# Fitting a nanobody to an ATP synthase delta/epsilon domain

This site posed a problem of mixed chemistry. Its β-strands carried leucine, valine and phenylalanine side chains among serines, threonines and charges of both signs, so a binder had to cover nonpolar surface while accommodating the polar groups beside it. The target was an ATP synthase F1 complex delta/epsilon subunit N-terminal domain-containing protein from Actinomycetaceae. All structures and effects on binding described here were computed, and none was tested experimentally.

Target sequence: MALQVSIVSRQAELFRGEATHVAIPTVTGSLGILPGRQPLLAAMQAGTVDLTLVGGGTRSIDVDEGFASVDEDEVTIVVDRQIGDQSE

Starting nanobody: QVKLQESGGGLVQPGGSLRLSCASSVPISRINAMGWYRQAPGKQRELVAGIIPSGPTVYADSVKGRFTISRDDAKNTVFLQMNSLTTEDTAVYYCNAIRRIRGRVYLYWGQGTQVTVSS

Structure prediction before any mutation:
């Protein structure tokens, strides 16, 4: 089973793909998300979204404040800005 | 396309209450998340509250216990009840909607409604 992950800002899509695990920086601490999780809405603080990708690779994306929505294995992360611009 | 129309802003005294409304042009049962952001003069926009169709909500720490987000699916409207207002709550409040279609995420913003808390 896999999570369908989208990470967006107001300006751009930062990530879209499948993951087996997502860790998000919430205001109450780091939160790990696995497939089959019940619905969740969490406020995110600035930090790193850590992804374990289908196929075994990893990806880390630095972000500012936002929120994460999890429902039916769909993870939608909306942030104000990407920190550490990947297009550099 | 999702069109969002805010209403309910205005001038209120400290300690007062306001209720903001955000009407959607599409059924809110099909919108993945809706919420409110605010932007005060000279500051960055910040999340105030959010809600998803299955019920979970989120609030900024600065508004917990004072603000309540809710939804009325029959009216395609999301509400923000704001109680015990202080001058620090003065801002333009923006409704936001997030729609996920085949993995693509679309962000929609209203035009904003001014809330002013002043004596």
């Amino acid at each position: 089973m896999a999570l369908q992950v989208s990470i967006v800002s107001r300006q751009a899509e930062l990530f879209r793909g499948e993951a087996t695990h997502v860790a998000i920086p919430t205001v109450t601490g780091s939160l790990g998300i696995l497939p089959g999780r019940q619905p969740l809405l969490a406020a995110m603080q600035a930090g790193t979204v850590d992804l374990t990708l289908v196929g075994g690779g990893t990806r880390s994306i630095d972000v500012d404040e936002g929120f994460a929505s999890v429902d039916e294995d769909e993870v939608t992360i909306v942030v104000d800005r990407q920190i550490g611009d990947q297009s550099e | 396309q999702v069109k969002l129309q805010e209403s309910g802003g205005g001038l209120v005294q400290p300690g007062g209450s306001l209720r903001l409304s955000c009407a959607s042009s599409v059924p809110i049962s099909r919108i993945n998340a809706m919420g409110w952001y605010r932007q005060a003069p000279g500051k960055q926009r910040e999340l105030v509250a959010g809600i998803i169709p299955s019920g979970p909500t989120v609030y900024a720490d600065s508004v917990k216990g004072r603000f309540t987000i809710s939804r009325d699916d029959a009216k395609n409207t999301v509400f923000l009840q704001m109680n015990s207002l202080t001058t620090e709550d003065t801002a333009v409040y923006y409704c936001n909607a997030i729609r996920r279609i085949r993995g693509r995420v679309y962000l929609y913003w209203g035009q904003g409604t001014q809330v002013t808390v002043s004596s």

Numbering runs sequentially along each chain, without an antibody scheme. Every mutation was in the nanobody, and each variant was made from the parent sequence, the best design up to that point.

## 1. S54T and T57R

In CDR2, S54 rested against target P39, while T57 only grazed target L41. Predicted binding suffered badly with these mutations. The variant could not be placed reliably on the target, so there were no contacts to separate the effect of the added methyl group from that of the new charge.

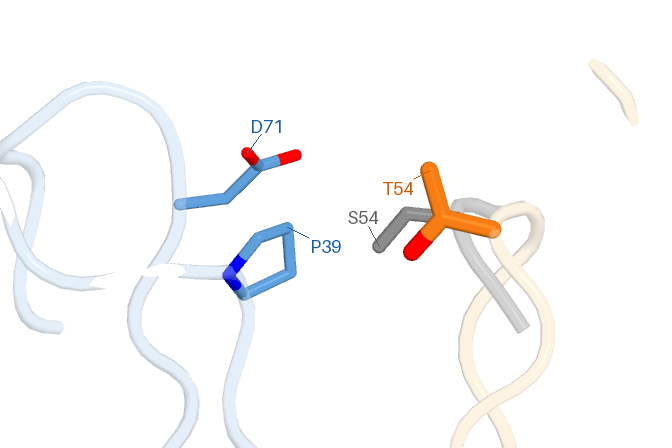
S54T near target P39 and D71, with the old side chain gray, the new one orange and target residues blue. Throughout, dashed lines are the polar contacts of just the one model drawn; the text goes by what most predictions agree on, which may be fewer bonds.

## 2. P56V and R100Q

P56 in CDR2 lay against target P39. R100 in CDR3 touched target Q4 and E74 and hydrogen-bonded to T76 and the backbone of Q4 and V75. The pair was a major predicted setback, with no dependable binding mode. Glutamine's shorter reach or the loss of proline's rigidity could have been responsible.

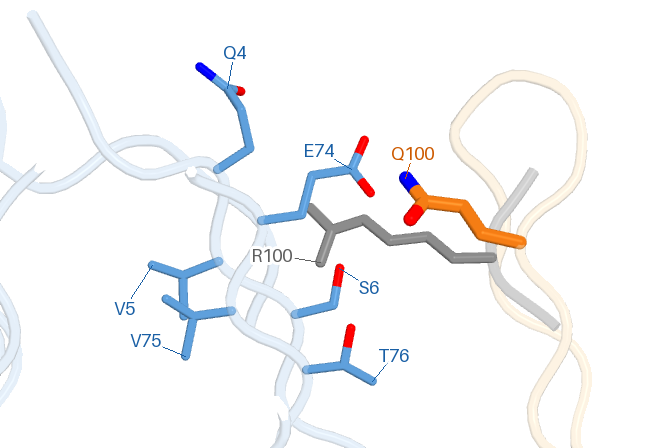
R100Q, overlaid on the parent's pose, with target Q4, S6, E74, V75 and T76.

## 3. I98W

I98 in CDR3 sat against target F67 and V78. For modelled binding, I98W was harmful. Tryptophan kept those partners and reached target S69 and T76, while nanobody R100 gained a hydrogen bond to target S6 and a salt bridge with E74. The added contacts did not explain the decline, though the large ring may have fitted awkwardly.

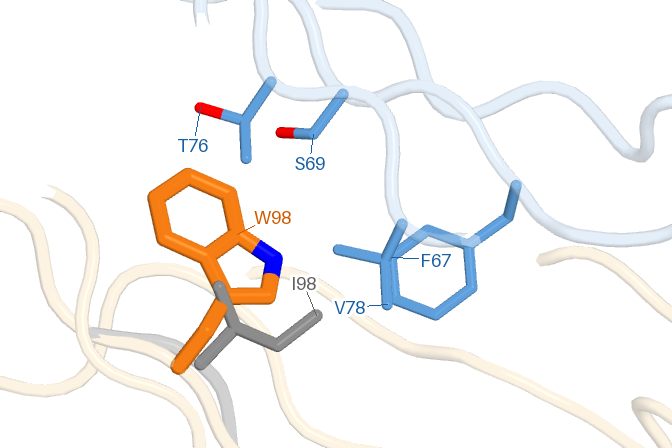
I98W with target F67, S69, T76 and V78.

## 4. G50L and I52M

In CDR2, G50 scarcely reached target L41, whereas I52 leaned on it. With both mutations, the nanobody was predicted to rank above the parent sequence. L50 met target F67, and M52 extended from L41 to S69 and D71. Nanobody R100 gained a salt bridge with target E74, although Y37 lost contact with target F67 and L107 with target V8.

Better coverage of the nonpolar L41/F67 patch probably helped, but neither mutation could be credited alone. Both were carried forward in the new parent sequence.

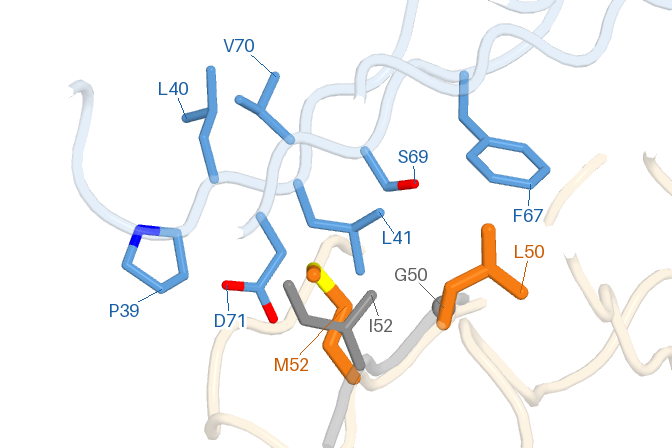
G50L and I52M with target L41, F67, S69 and D71.

## 5. M52K and R102M

M52 spanned target L41, S69 and D71, while R102 in CDR3 just brushed target R16. This variant was predicted to be by far the weaker binder, and no trustworthy complex emerged. Burying lysine's charge beside L41 may have been costly even with D71 nearby, but R102M could also have contributed.

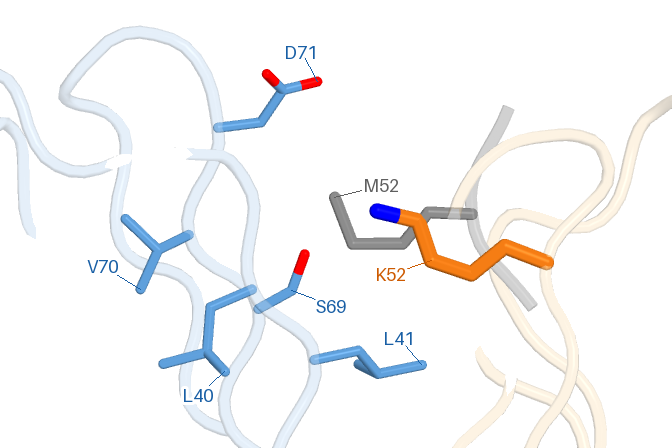
M52K with target L40, L41, S69, V70 and D71.

## 6. G103V

G103 in CDR3 hydrogen-bonded through its backbone to target S6. The G103V variant was expected to bind much less avidly than the parent sequence. Valine kept that bond and touched target R16, but over in CDR2, S54 lost a hydrogen bond to target D71 and P56 lost contact with target L40. Such distant losses suggested that adding a side chain had shifted the whole nanobody.

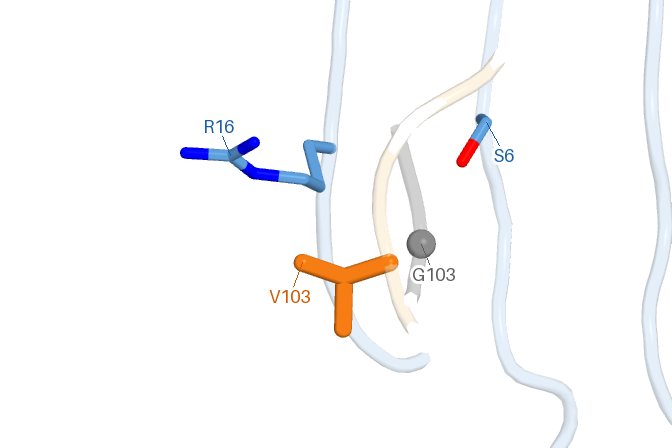
G103V with target S6 and R16.

## 7. G103K

G103K put a long, charged side chain on the same backbone that bonded to target S6. The modelled interaction suffered severely. Lysine lost the bond and merely skimmed target Q4, S6, R16 and E18. Nanobody V105 and L107 gained contacts along target S6, V8 and S9, but the same CDR2 contacts with D71 and L40 disappeared. Since unbranched lysine also fared poorly, valine's branching was probably not the whole problem.

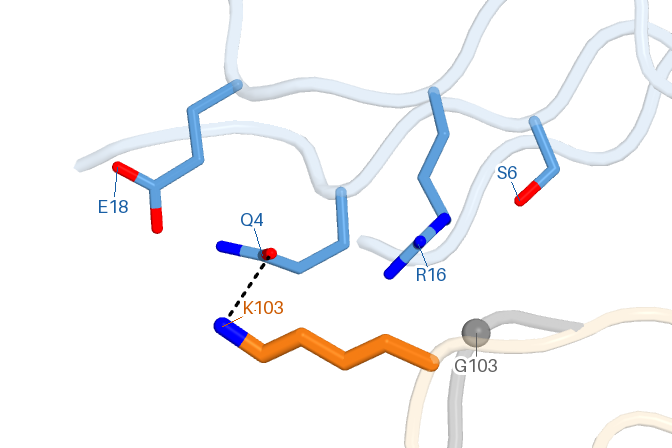
G103K with target Q4, S6, R16 and E18.

## 8. M52N

M52N placed a short amide where methionine had lain across target L41, S69 and D71. In the prediction, this was a setback. Asparagine hydrogen-bonded to S69 but gave up L41 and D71. The polar bond apparently could not repay the loss of nonpolar cover over the leucine.

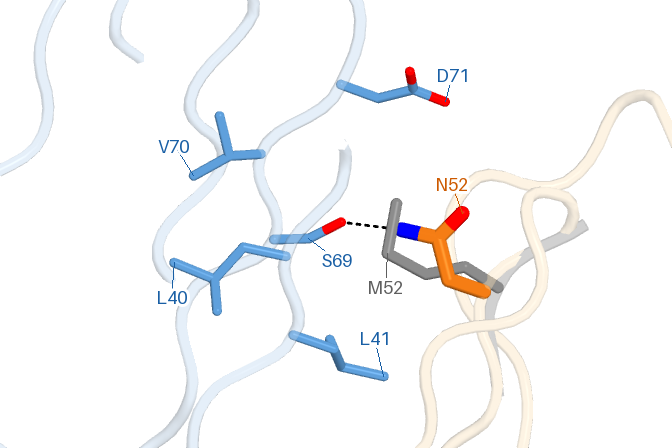
M52N with target L41, S69 and D71.

## 9. G103T

G103T introduced a small polar side chain at the glycine bonded to target S6. It was very harmful to predicted binding. Like valine, threonine kept the bond and touched target R16. Nanobody L107 regained target V8, but CDR2 again lost its contacts with D71 and L40. This loop seemed to need glycine's small size or backbone freedom.

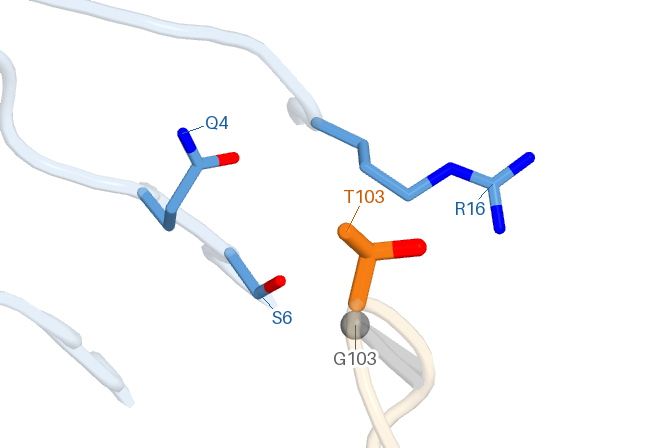
G103T with target Q4, S6 and R16.

## 10. G103P and L107I

G103 supplied the backbone bond to target S6, and L107, further along CDR3, touched target R10 and V78. The double variant likely ranked below the parent sequence as a binder. Proline, which has no backbone NH, lost the S6 bond and instead contacted and hydrogen-bonded to target R16. I107 moved to target V8 and S9, and nanobody R100 gained a bond to S6.

This rearrangement cost less than the other glycine replacements, but whether proline or I107 softened the loss remained unresolved.

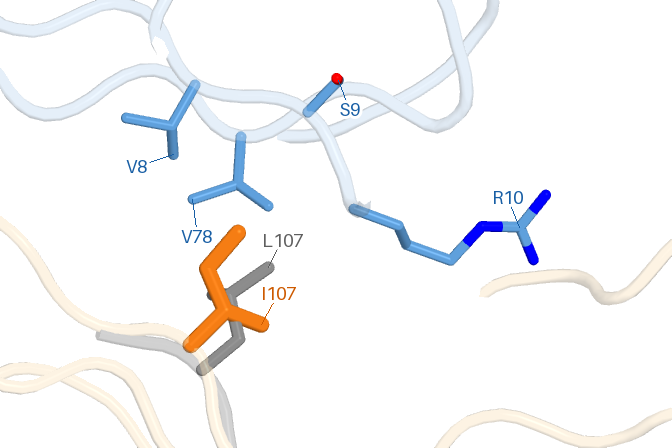
L107I with target V8, S9, R10 and V78.

## 11. L50V and T57I

L50 lay against target F67, and T57 was at the fringe of target L41. The variant was predicted to be neither stronger nor weaker than the parent sequence, which was retained. V50 touched both L41 and F67, while I57 stayed peripheral. Nanobody L47 gained target F67 and L107 gained target V8, but S54 lost its bond to target D71. These changes may have cancelled out.

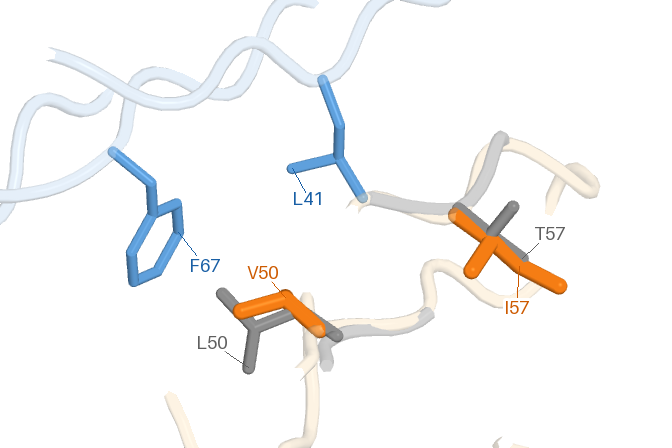
L50V and T57I with target L41 and F67.

## 12. R100Y

R100 formed a salt bridge with target E74 and hydrogen bonds to T76 and the backbone of Q4 and V75. The R100Y variant was likely to bind far less avidly, and its placement on the target was uncertain. Tyrosine, neutral and rigid, presumably could not reproduce a network built on arginine's charge and multiple hydrogen-bond donors.

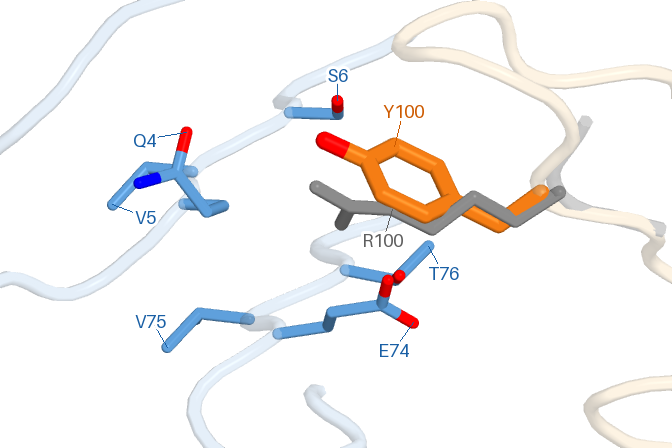
R100Y, overlaid on the parent's pose, with target Q4, E74, V75 and T76.

## 13. P56I and V105I

P56 contacted target P39 and L40, while V105 in CDR3 nestled against target V8 and T76. The predicted interaction suffered greatly, leaving no credible docked structure. Both variants lacking P56 had fared badly, hinting that its ring shaped CDR2, but each carried a second mutation. Crowding by I105 was also possible here.

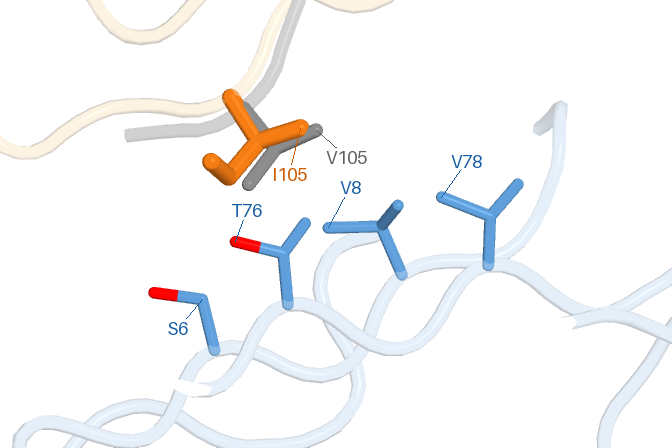
V105I, overlaid on the parent's pose, with target S6, V8, T76 and V78.

## 14. R104S

R104 in CDR3 lay against target R16, bringing like charges together. R104S was a neutral change in the model and was not carried forward. Serine hydrogen-bonded to R16. Relief of repulsion may have been offset by lost packing, or this contact may simply have mattered little.

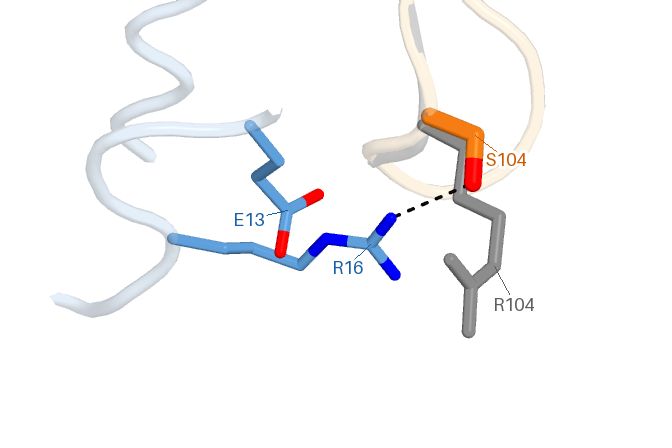
R104S with target E13 and R16.

## 15. V58L

V58 in CDR2 covered target L41, A42 and A43. For predicted binding, V58L was beneficial. Leucine kept the same partners, and nanobody M52 lost its contact with target S69. No new partner accounted for the gain, but the longer side chain plausibly fitted this nonpolar stretch more snugly. The variant became the parent sequence.

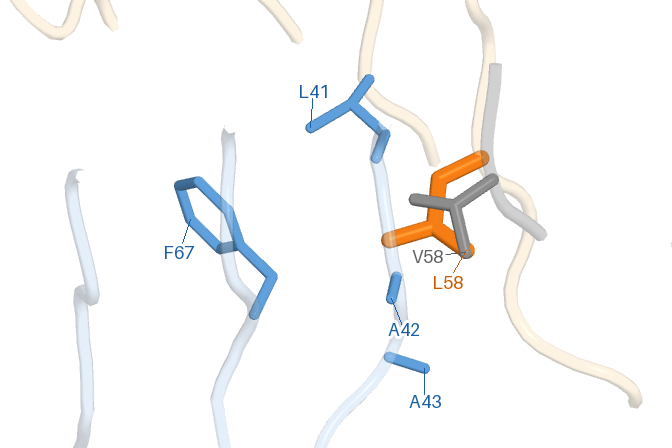
V58L with target L41, A42, A43 and F67.

## 16. R100T

R100T shortened the side chain that linked target Q4, E74, V75 and T76. The variant was predicted to rank far below the parent sequence. Threonine still touched E74 but made neither the salt bridge nor the hydrogen bonds. Nanobody M52 regained target S69, while R104 slipped off target R16. As with tyrosine, losing arginine's polar network was the likely cause.

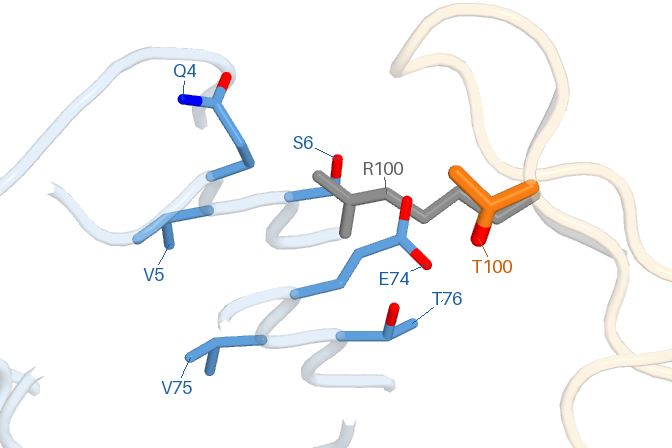
R100T with target Q4, E74, V75 and T76.

## What this target wants from a binder

The best design carried G50L, I52M and V58L. It was predicted to bind far better than the starting nanobody, with moderate confidence in the modelled interface.

Final sequence: QVKLQESGGGLVQPGGSLRLSCASSVPISRINAMGWYRQAPGKQRELVALIMPSGPTLYADSVKGRFTISRDDAKNTVFLQMNSLTTEDTAVYYCNAIRRIRGRVYLYWGQGTQVTVSS

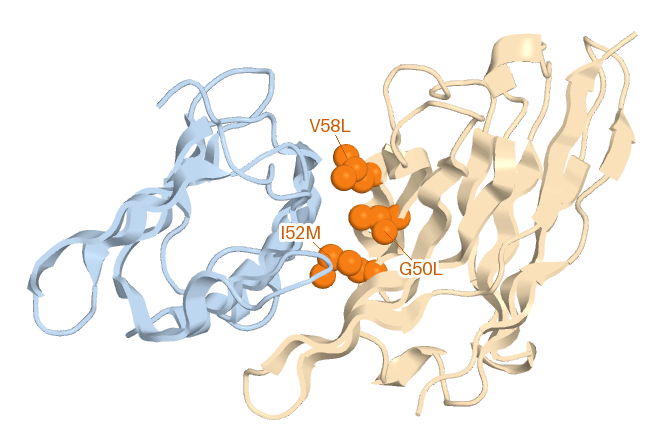
The final complex, with the target pale blue, the nanobody pale orange and the mutated side chains as orange spheres.

The predictions favored aliphatic cover from CDR2 over target L41, A42, A43 and F67: leucine at nanobody position 58, methionine over asparagine at 52, and leucine at 50, where valine was comparable when paired with T57I. In CDR3, they favored arginine at 100 for target E74, T76 and the neighboring backbone, glycine at 103 beside target S6, and isoleucine over tryptophan at 98, against target F67 and V78. Position 104 tolerated either arginine or serine.

The changes to avoid were replacing R100 or G103, putting a short polar residue at 52 and adding a bulky ring at 98. Nanobody S54, P56 and V105 also seemed worth keeping, although they were only mutated in pairs with other residues. Extra contacts alone were a poor guide to predicted binding, and the favored designs improved nonpolar coverage while leaving the polar anchors of CDR3 intact.